The target was a bacterial addiction module toxin of the HicA family. Its binding site spread across the face of a β-sheet, taking in an adjoining loop and one side of a helix, and offered a mixture of charged, polar and hydrophobic groups.

Target sequence: MPKRLNAREIEAFLKKGGFVLVSQEGSHRKWMNRSTGRMVIVPMHQGKELPIGTMMSIIKGSGLSKDFFGL

The starting binder was a nanobody: EVQLVESGGGLVQPGGSLRLSCAASGVTYSNNTMGWFRQAPGKGREFVATHERFLGRVRTNYADSVKGRFTISRDNAGNSVYLQMNSLRAEDTAVYYCLFVAILSVDGGLVENYWGQGTQVTVSS

Computed backbone of the complex, before any changes:
């Protein structure tokens, strides 16, 4: 079943995956895995669901599998 | 394509100082992060410091183990990043790697990571 995550859900999985929030500029929150140096940017637009392409780009950039995000 | 050249490593006594440099070429991104990671023999790579340019703002971040001793900075053009390392300790011995994170799409969440080849820092009496 196809599934979309909102920004808060993505950030919860990022935290479980070893990412920490390192900065925020307006609605954009930067997360970094301090063991791998991977960095992702999560756009936090008023609690809206992420576009599917943005969600998939964040997951890819994190280096974590789709399965890790329950997808 | 971004290419990174690190320099400034060497041998130094405990309590001493070194300044690392990393020159980036091929840089066309206004939003980016440059920084330093390090890897001691037999250990994983660990975060040291970052210097972020993002949406017109500059921010720095440091690992707790180096706060107050290390300072990250950039030249005015933003193509080189520096790490001033003061009050060096034996546990700072590592290969130091330069990191460049290109932000390709702010709203699309797309970034690319580039790494240098590393420069050795040895802190020994």
């Amino acid at each position: 079943m196809p599934k979309r995550l909102n920004a808060r859900e993505i950030e919860a999985f990022l935290k479980k995956g070893g990412f920490v929030l390192v900065s925020q500029e307006g609605s954009h929150r930067k997360w970094m895995n301090r063991s791998t140096g991977r960095m992702v940017i999560v756009p936090m637009h008023q609690g809206k669901e992420l576009p599917i392409g943005t969600m998939m780009s964040i997951i890819k950039g994190s280096g974590l599998s789709k399965d890790f995000f329950g997808l | 394509e971004v290419q990174l050249v690190e320099s400034g490593g060497g041998l130094v006594q405990p309590g001493g100082s070194l300044r690392l440099s990393c020159a980036a070429s091929g840089v066309t991104y206004s939003n980016n992060t440059m920084g330093w990671f390090r890897q001691a023999p037999g250990k994983g790579r660990e975060f040291v410091a970052t210097h972020e340019r993002f949406l017109g703002r500059v921010r720095t971040n440091y690992a707790d183990s180096v706060k107050g001793r290390f300072t990250i900075s950039r030249d005015n053009a933003g193509n080189s990043v520096y790490l001033q390392m003061n009050s060096l300790r034996a546990e700072d011995t590592a290969v130091y790697y330069c990191l460049f994170v290109a932000i390709l799409s702010v709203d699309g969440g797309l970034v690319e990571n580039y790494w240098g080849q590393g420069t050795q820092v040895t802190v020994s009496s």

Residues are numbered sequentially along each chain, not by an antibody scheme. All structures and outcomes described here were computed, and none was measured.

The first variant was Thr50→Pro/Val106→Tyr/Gly109→Thr. In the binder, Thr50 of CDR2 rested on target Met32, while in CDR3 Val106 met target His28 and Gly109 grazed target Ile41, Thr54, Ser57 and Ile58. Predicted binding fell far below that of the starting design, which remained the running best. No reliable pose emerged, and the three replacements could not be told apart.

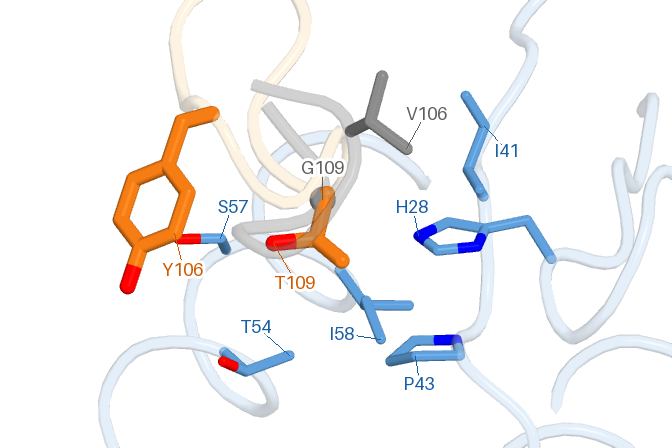
Gly109→Thr/Val106→Tyr near target His28, Ile41 and Thr54, with old side chains gray, new ones orange and target residues blue. Here and below, any dashes link polar atoms that lie close in one sampled model; a bond that most other predictions lack is treated as absent in the text.

Gly109→Val alone placed a branched side chain where the binder had skimmed the target's helix. It appeared highly detrimental to predicted binding, and the complex could not be modelled with confidence. Glycine may have been needed for its small size, or for backbone angles that other residues adopt poorly.

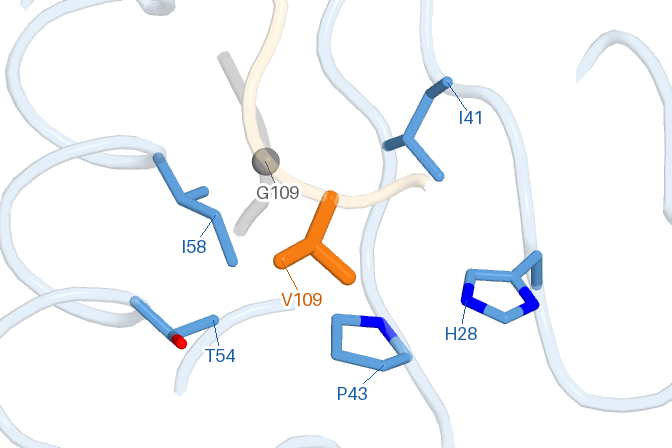
Gly109→Val near target Ile41, Thr54 and Ile58.

Glu52→Asp/Leu99→Trp/Gly109→Arg altered that glycine and two other binder residues. Glu52 of CDR2 had hydrogen-bonded to target Ser23 and formed a salt bridge with target Lys30, and Leu99 of CDR3 had brushed target Gly37. Compared with the running best, this variant showed a large loss of predicted affinity and no dependable pose. Aspartate keeps the charge but shortens the reach, although losing the glycine could have been enough.

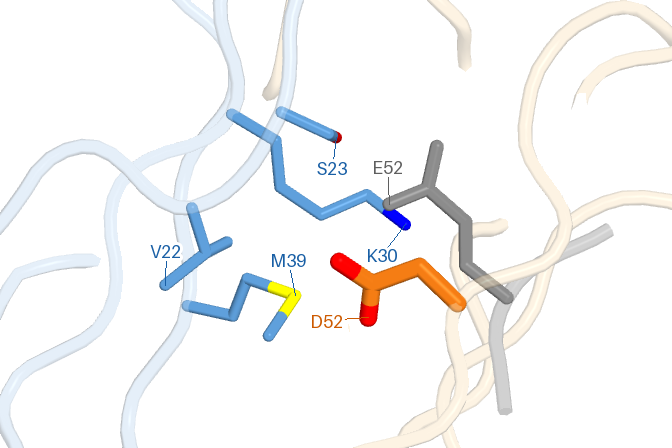
Glu52→Asp near target Ser23 and Lys30.

Thr50→Ile/Arg57→Asn/Val111→Phe changed the binder's contact with target Met32, its CDR2 salt bridge to target Glu25 and its CDR3 packing on target Ile41, respectively. The combination counted as a loser for predicted binding. Asparagine cannot supply a salt bridge, but with the pose uncertain, no single cause could be assigned.

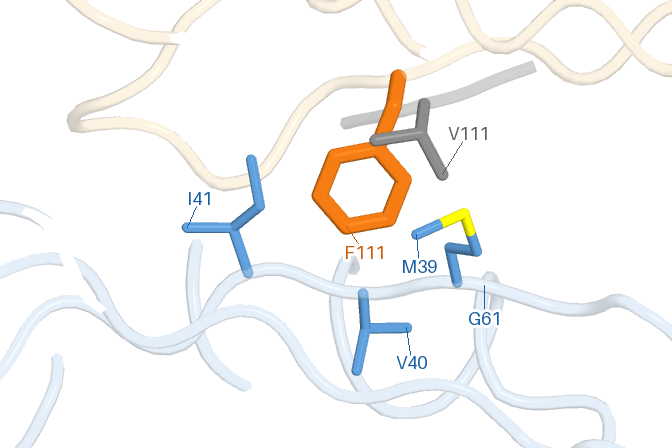
Val111→Phe near target Met39, Val40 and Ile41.

Glu52→His/Leu99→Asn/Gly109→Val revisited the binder residues facing target Lys30, Gly37 and the helix. With these in place, the target was predicted to be engaged far worse than by the running best, in no well-defined orientation. Val109 had been damaging alone, so little could be learned about its companions.

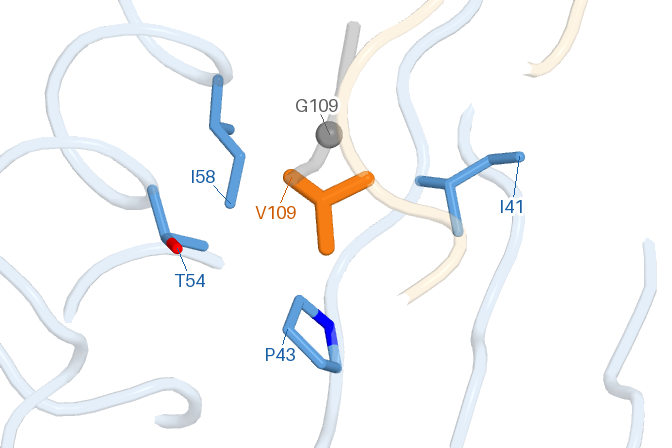
Gly109→Val near target Ile41, Pro43, Thr54 and Ile58.

Gly109→Ser/Asn113→Asp combined a small addition beside the helix with a new charge at CDR3 Asn113, which had hydrogen-bonded to the backbone of target Gly37. When both were made, computed binding went down sharply and no trustworthy pose remained. Even serine may have been too large, or aspartate may have suffered from lacking the amide's hydrogen-bond donor.

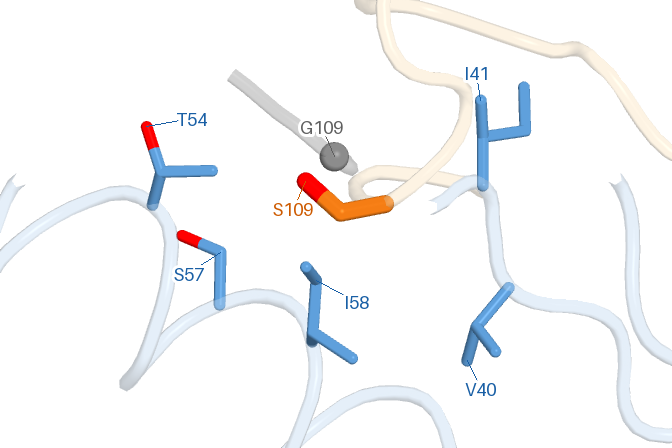
Gly109→Ser near target Ile41, Thr54 and Ser57, with the variant laid onto the earlier design's pose.

Leu99→Phe/Gly109→Arg enlarged two binder residues that made only glancing contact, with target Gly37 and the helix respectively. Predicted binding was far down against the running best. The pose was again unreliable, consistent with an intolerance of side chains at position 109.

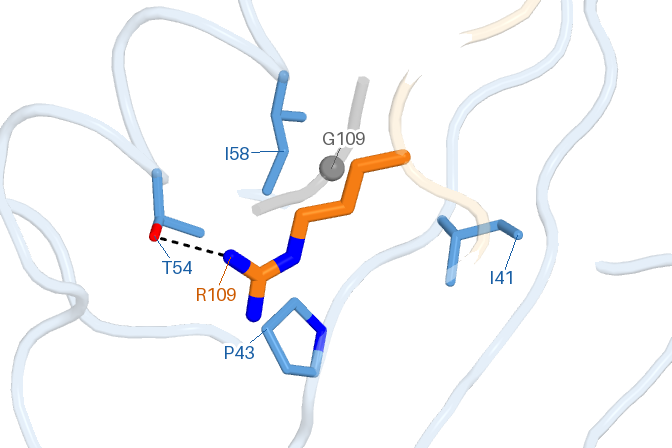
Gly109→Arg near target Ile41, Thr54 and Ile58.

Arg57→Ser/Val106→Phe/Gly109→Leu removed a charged partner of target Glu25 and added hydrophobic bulk beside target His28 and the helix. The set appeared strongly detrimental to modelled binding. No credible complex was available to show which replacement mattered most.

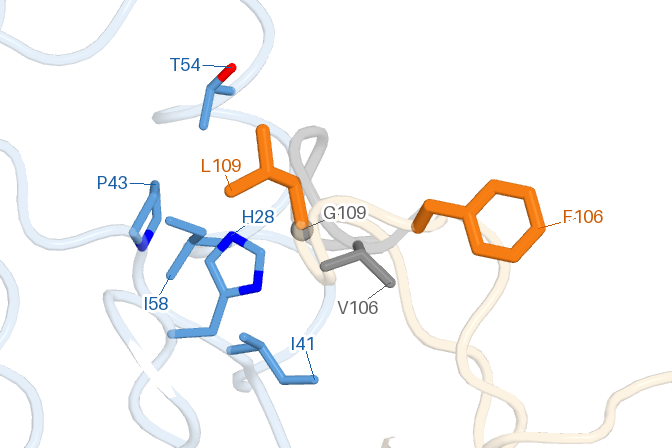
Gly109→Leu/Val106→Phe near target His28, Ile41 and Ile58.

Arg57→Asn/Gly109→Lys took a positive charge away from target Glu25 and placed one by the helix. Relative to the running best, the binder lost much of its predicted affinity, and its placement was uncertain. Both the missing salt bridge and the missing glycine were plausible causes.

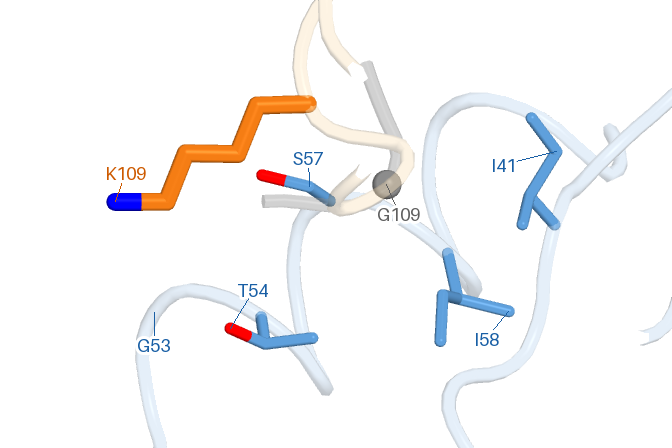
Gly109→Lys near target Thr54, Ser57 and Ile58.

Asn113→Gln lengthened by one methylene the binder amide that bonded to the backbone of target Gly37. It was a winner for predicted binding and became the running best. Gln113 lay against target Arg38 in place of the old bond, suggesting that the longer side chain reached more of the strand while remaining polar.

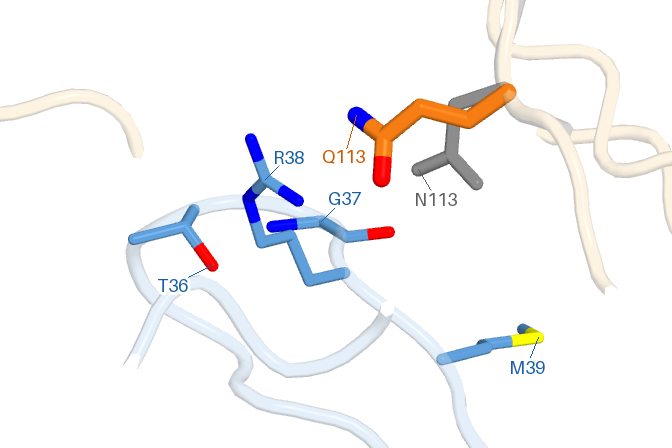
Asn113→Gln near target Thr36, Gly37 and Arg38.

Phe54→Leu/Leu55→Gln/Gly108→Asp came next. In CDR2, Phe54 had packed against target Glu25, His28 and Ile41, and Leu55 against Glu25; Gly108 of CDR3 had lightly touched the helix. This variant was expected to engage the target worse than the running best. Leu54 retained only Glu25, Gln55 and Asp108 made scant contact, and binder Asp107 lost a backbone hydrogen bond to target Thr54. Reduced packing probably contributed.

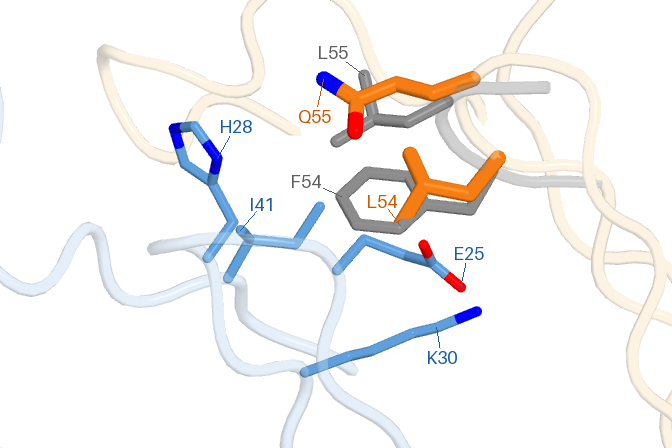
Phe54→Leu/Leu55→Gln near target Glu25, His28 and Ile41.

Glu52→Tyr exchanged the binder's carboxylate partner of target Ser23 and Lys30 for an aromatic ring. On making this replacement, predicted binding dropped steeply, leaving no convincing pose. Since tyrosine, histidine and aspartate had all appeared in poorer variants, both the charge and the length of glutamate may have mattered, though only tyrosine was tested alone.

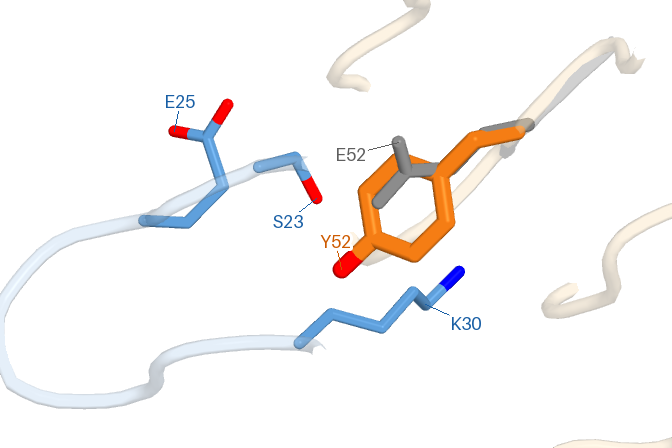
Glu52→Tyr near target Ser23, Glu25 and Lys30, with the variant laid onto the earlier design's pose.

Phe54→Ser/Leu99→Tyr removed the binder's ring from target Glu25, His28 and Ile41 and added one beside target Gly37. Computed binding was down against the running best. Tyr99 packed on target Met32 and Gly37 and bonded to the Gly37 backbone, while Gln113 gained a bond to the target Met39 backbone. Ser54, however, hardly reached Glu25, and binder Thr33 lost its hydrogen bond to target Lys30. The losses apparently outweighed the gains.

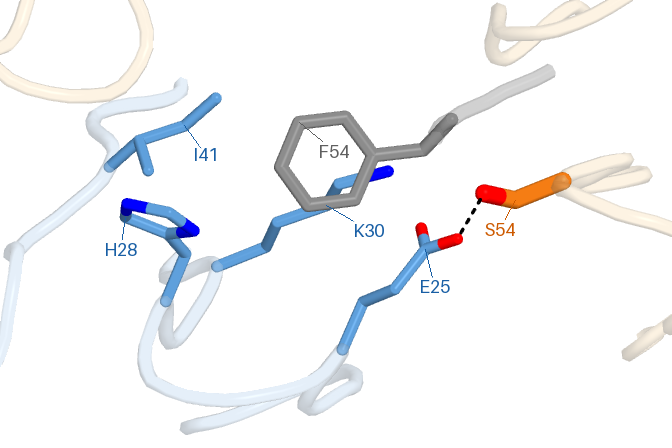
Phe54→Ser near target Glu25, His28 and Ile41.

Phe54→Trp/Val111→Met enlarged the same ring along with binder Val111, which in the running best only grazed target Met39. The pair appeared beneficial to predicted binding and was carried forward. Trp54 kept the phenylalanine's partners and added target Ser23, Gln24 and Lys30, while Met111 lay along target Met39, Val40 and Ile41. CDR3 gave up its His28 contacts, but Gly108 formed a backbone-to-backbone hydrogen bond with target Ile41. Fuller coverage of the sheet was the likely benefit, though neither replacement was tested separately.

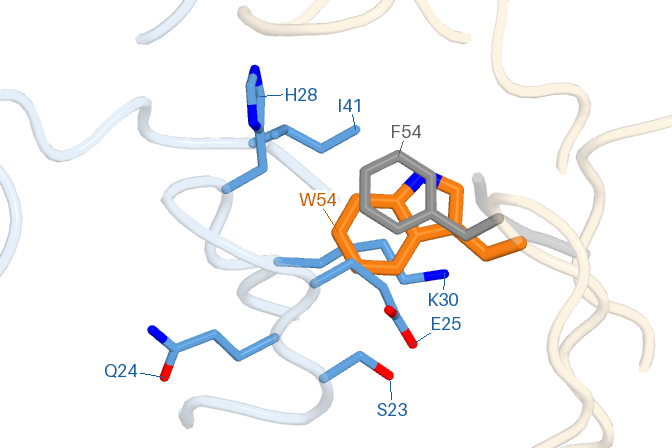
Phe54→Trp near target Ser23, Gln24, Glu25, His28, Lys30 and Ile41.

Thr33→Val/Val58→Gly/Leu110→Ile touched all three binder loops. Thr33 of CDR1 had bonded to target Lys30 and packed on Met39, Val58 had no steady target contact, and Leu110 had brushed target Ser57. Against the running best, the variant showed a large loss of predicted affinity. Val33 kept only the packing, and positions 58 and 110 made no new contacts. Elsewhere, Trp54 left target Ser23 and the Gly108 bond disappeared. Glycine at 58 might have loosened CDR2, an effect the contacts could not establish.

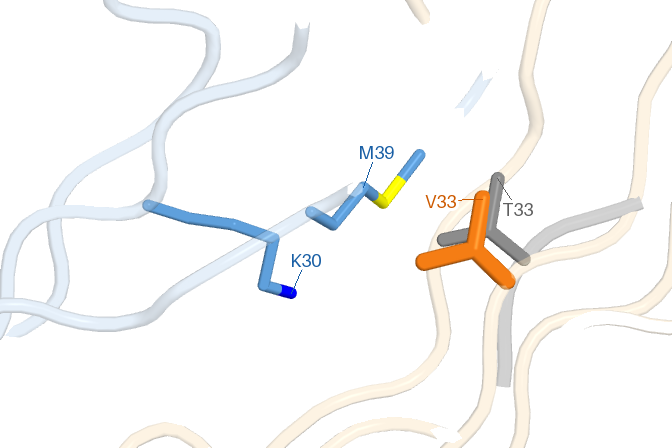
Thr33→Val near target Lys30 and Met39.

Gly108→Ala added a methyl group where the binder's backbone paired with that of target Ile41. It was a heavy loser for predicted binding. That bond vanished, as did one from the Gly109 backbone to target Ser57, and CDR3 regained its His28 contacts. The close approach to the strand probably required glycine.

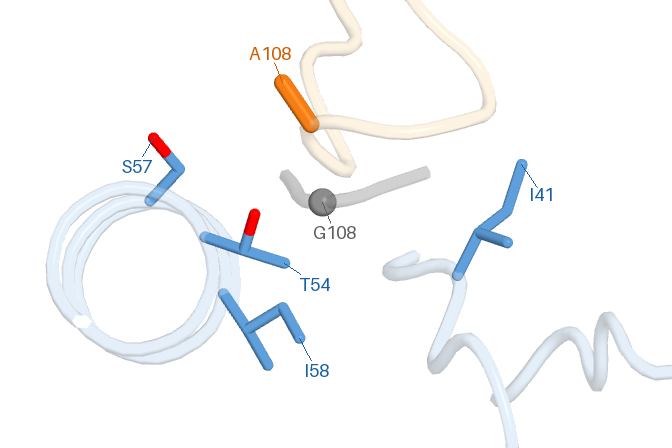
Gly108→Ala near target Ile41, Thr54 and Ser57.

Thr33→Val/Thr50→Ile/Leu110→Ile repeated the replacements beside target Lys30, Met39 and Ser57, and enlarged binder Thr50, which now scarcely met target Met32. With these in place, the target was predicted to be engaged better, and the variant became the running best. Ile50 packed on target Val22 and Met32, joined by framework Asn61 and Phe37 respectively. Val33 still rested on Met39, and Ile110 remained marginal. The reversal pointed to filling this hydrophobic patch, to retaining Val58, or to both; Ile50 had not rescued the earlier combination containing it.

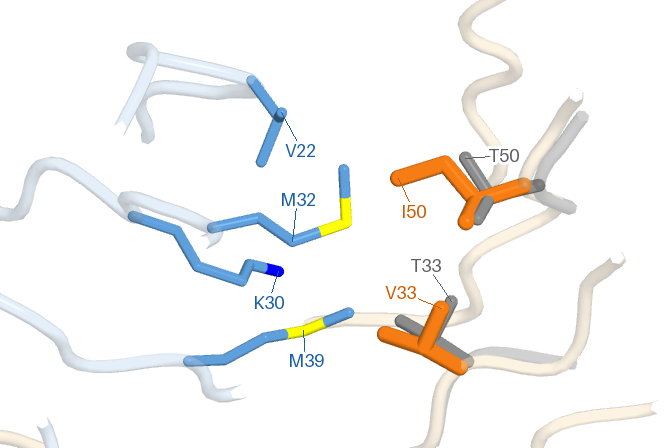
Thr33→Val/Thr50→Ile near target Val22, Lys30, Met32 and Met39.

Gly109→Glu introduced an acid where the binder's backbone bonded to target Ser57. When it was made, predicted binding went down greatly. Glu109 only skimmed target Thr54 and Ser57, the Gly108 bond to Ile41 was lost, and binder Asp107 left target Pro43. A side chain here seemed to displace the loop, in keeping with every other replacement of this glycine.

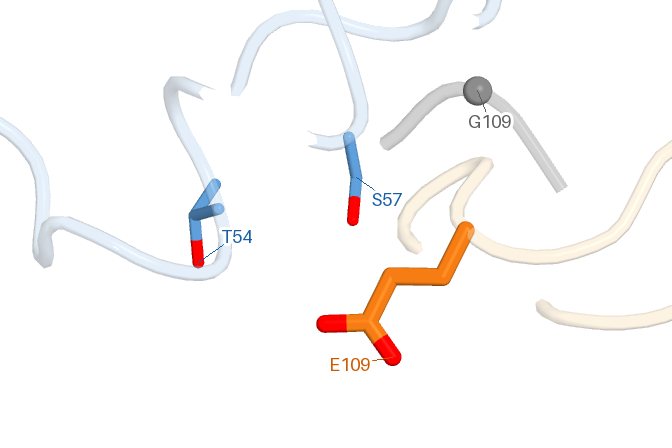
Gly109→Glu near target Thr54 and Ser57, with the old binder laid onto the new pose.

The best design overall carried Thr33→Val/Thr50→Ile/Phe54→Trp/Leu110→Ile/Val111→Met/Asn113→Gln. Its interface was confidently modelled, and its predicted binding was far better than the starting design's.

Final sequence: EVQLVESGGGLVQPGGSLRLSCAASGVTYSNNVMGWFRQAPGKGREFVAIHERWLGRVRTNYADSVKGRFTISRDNAGNSVYLQMNSLRAEDTAVYYCLFVAILSVDGGIMEQYWGQGTQVTVSS

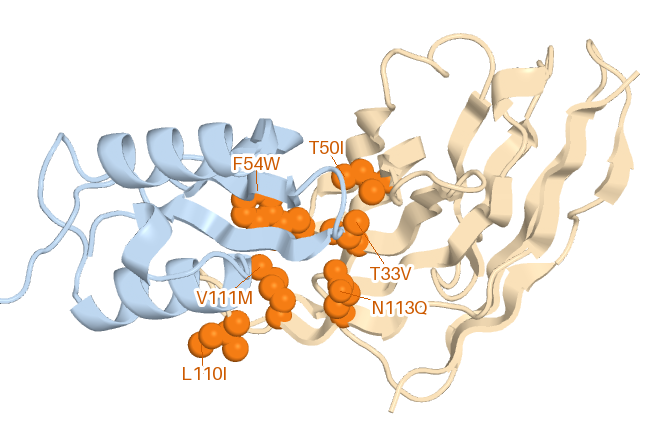
The whole final complex, with the target pale blue, the binder pale orange and side chains differing from the start as orange spheres.

Against this target, the predictions favored a binder that covered the sheet with well-fitted hydrophobic side chains. These were a large aromatic at 54 spanning target Glu25, His28, Lys30 and Ile41, methionine at 111 along target Met39 to Ile41, and isoleucine at 50 on target Val22 and Met32, supported by framework Phe37 and Phe47. All three replacements had arrived in combinations, so their individual shares remained uncertain. Among polar residues, the predictions favored glutamate at 52 for target Ser23 and Lys30, arginines at 57 and 59 for target Glu25, and glutamine at 113, which in the final model bonded to the backbone of target Thr36 and Gly37. They argued against shrinking residue 54 or disturbing the salt bridges, and most clearly against any side chain at 108 or 109, where glycines let the binder's own backbone bond to target Ile41 and Ser57.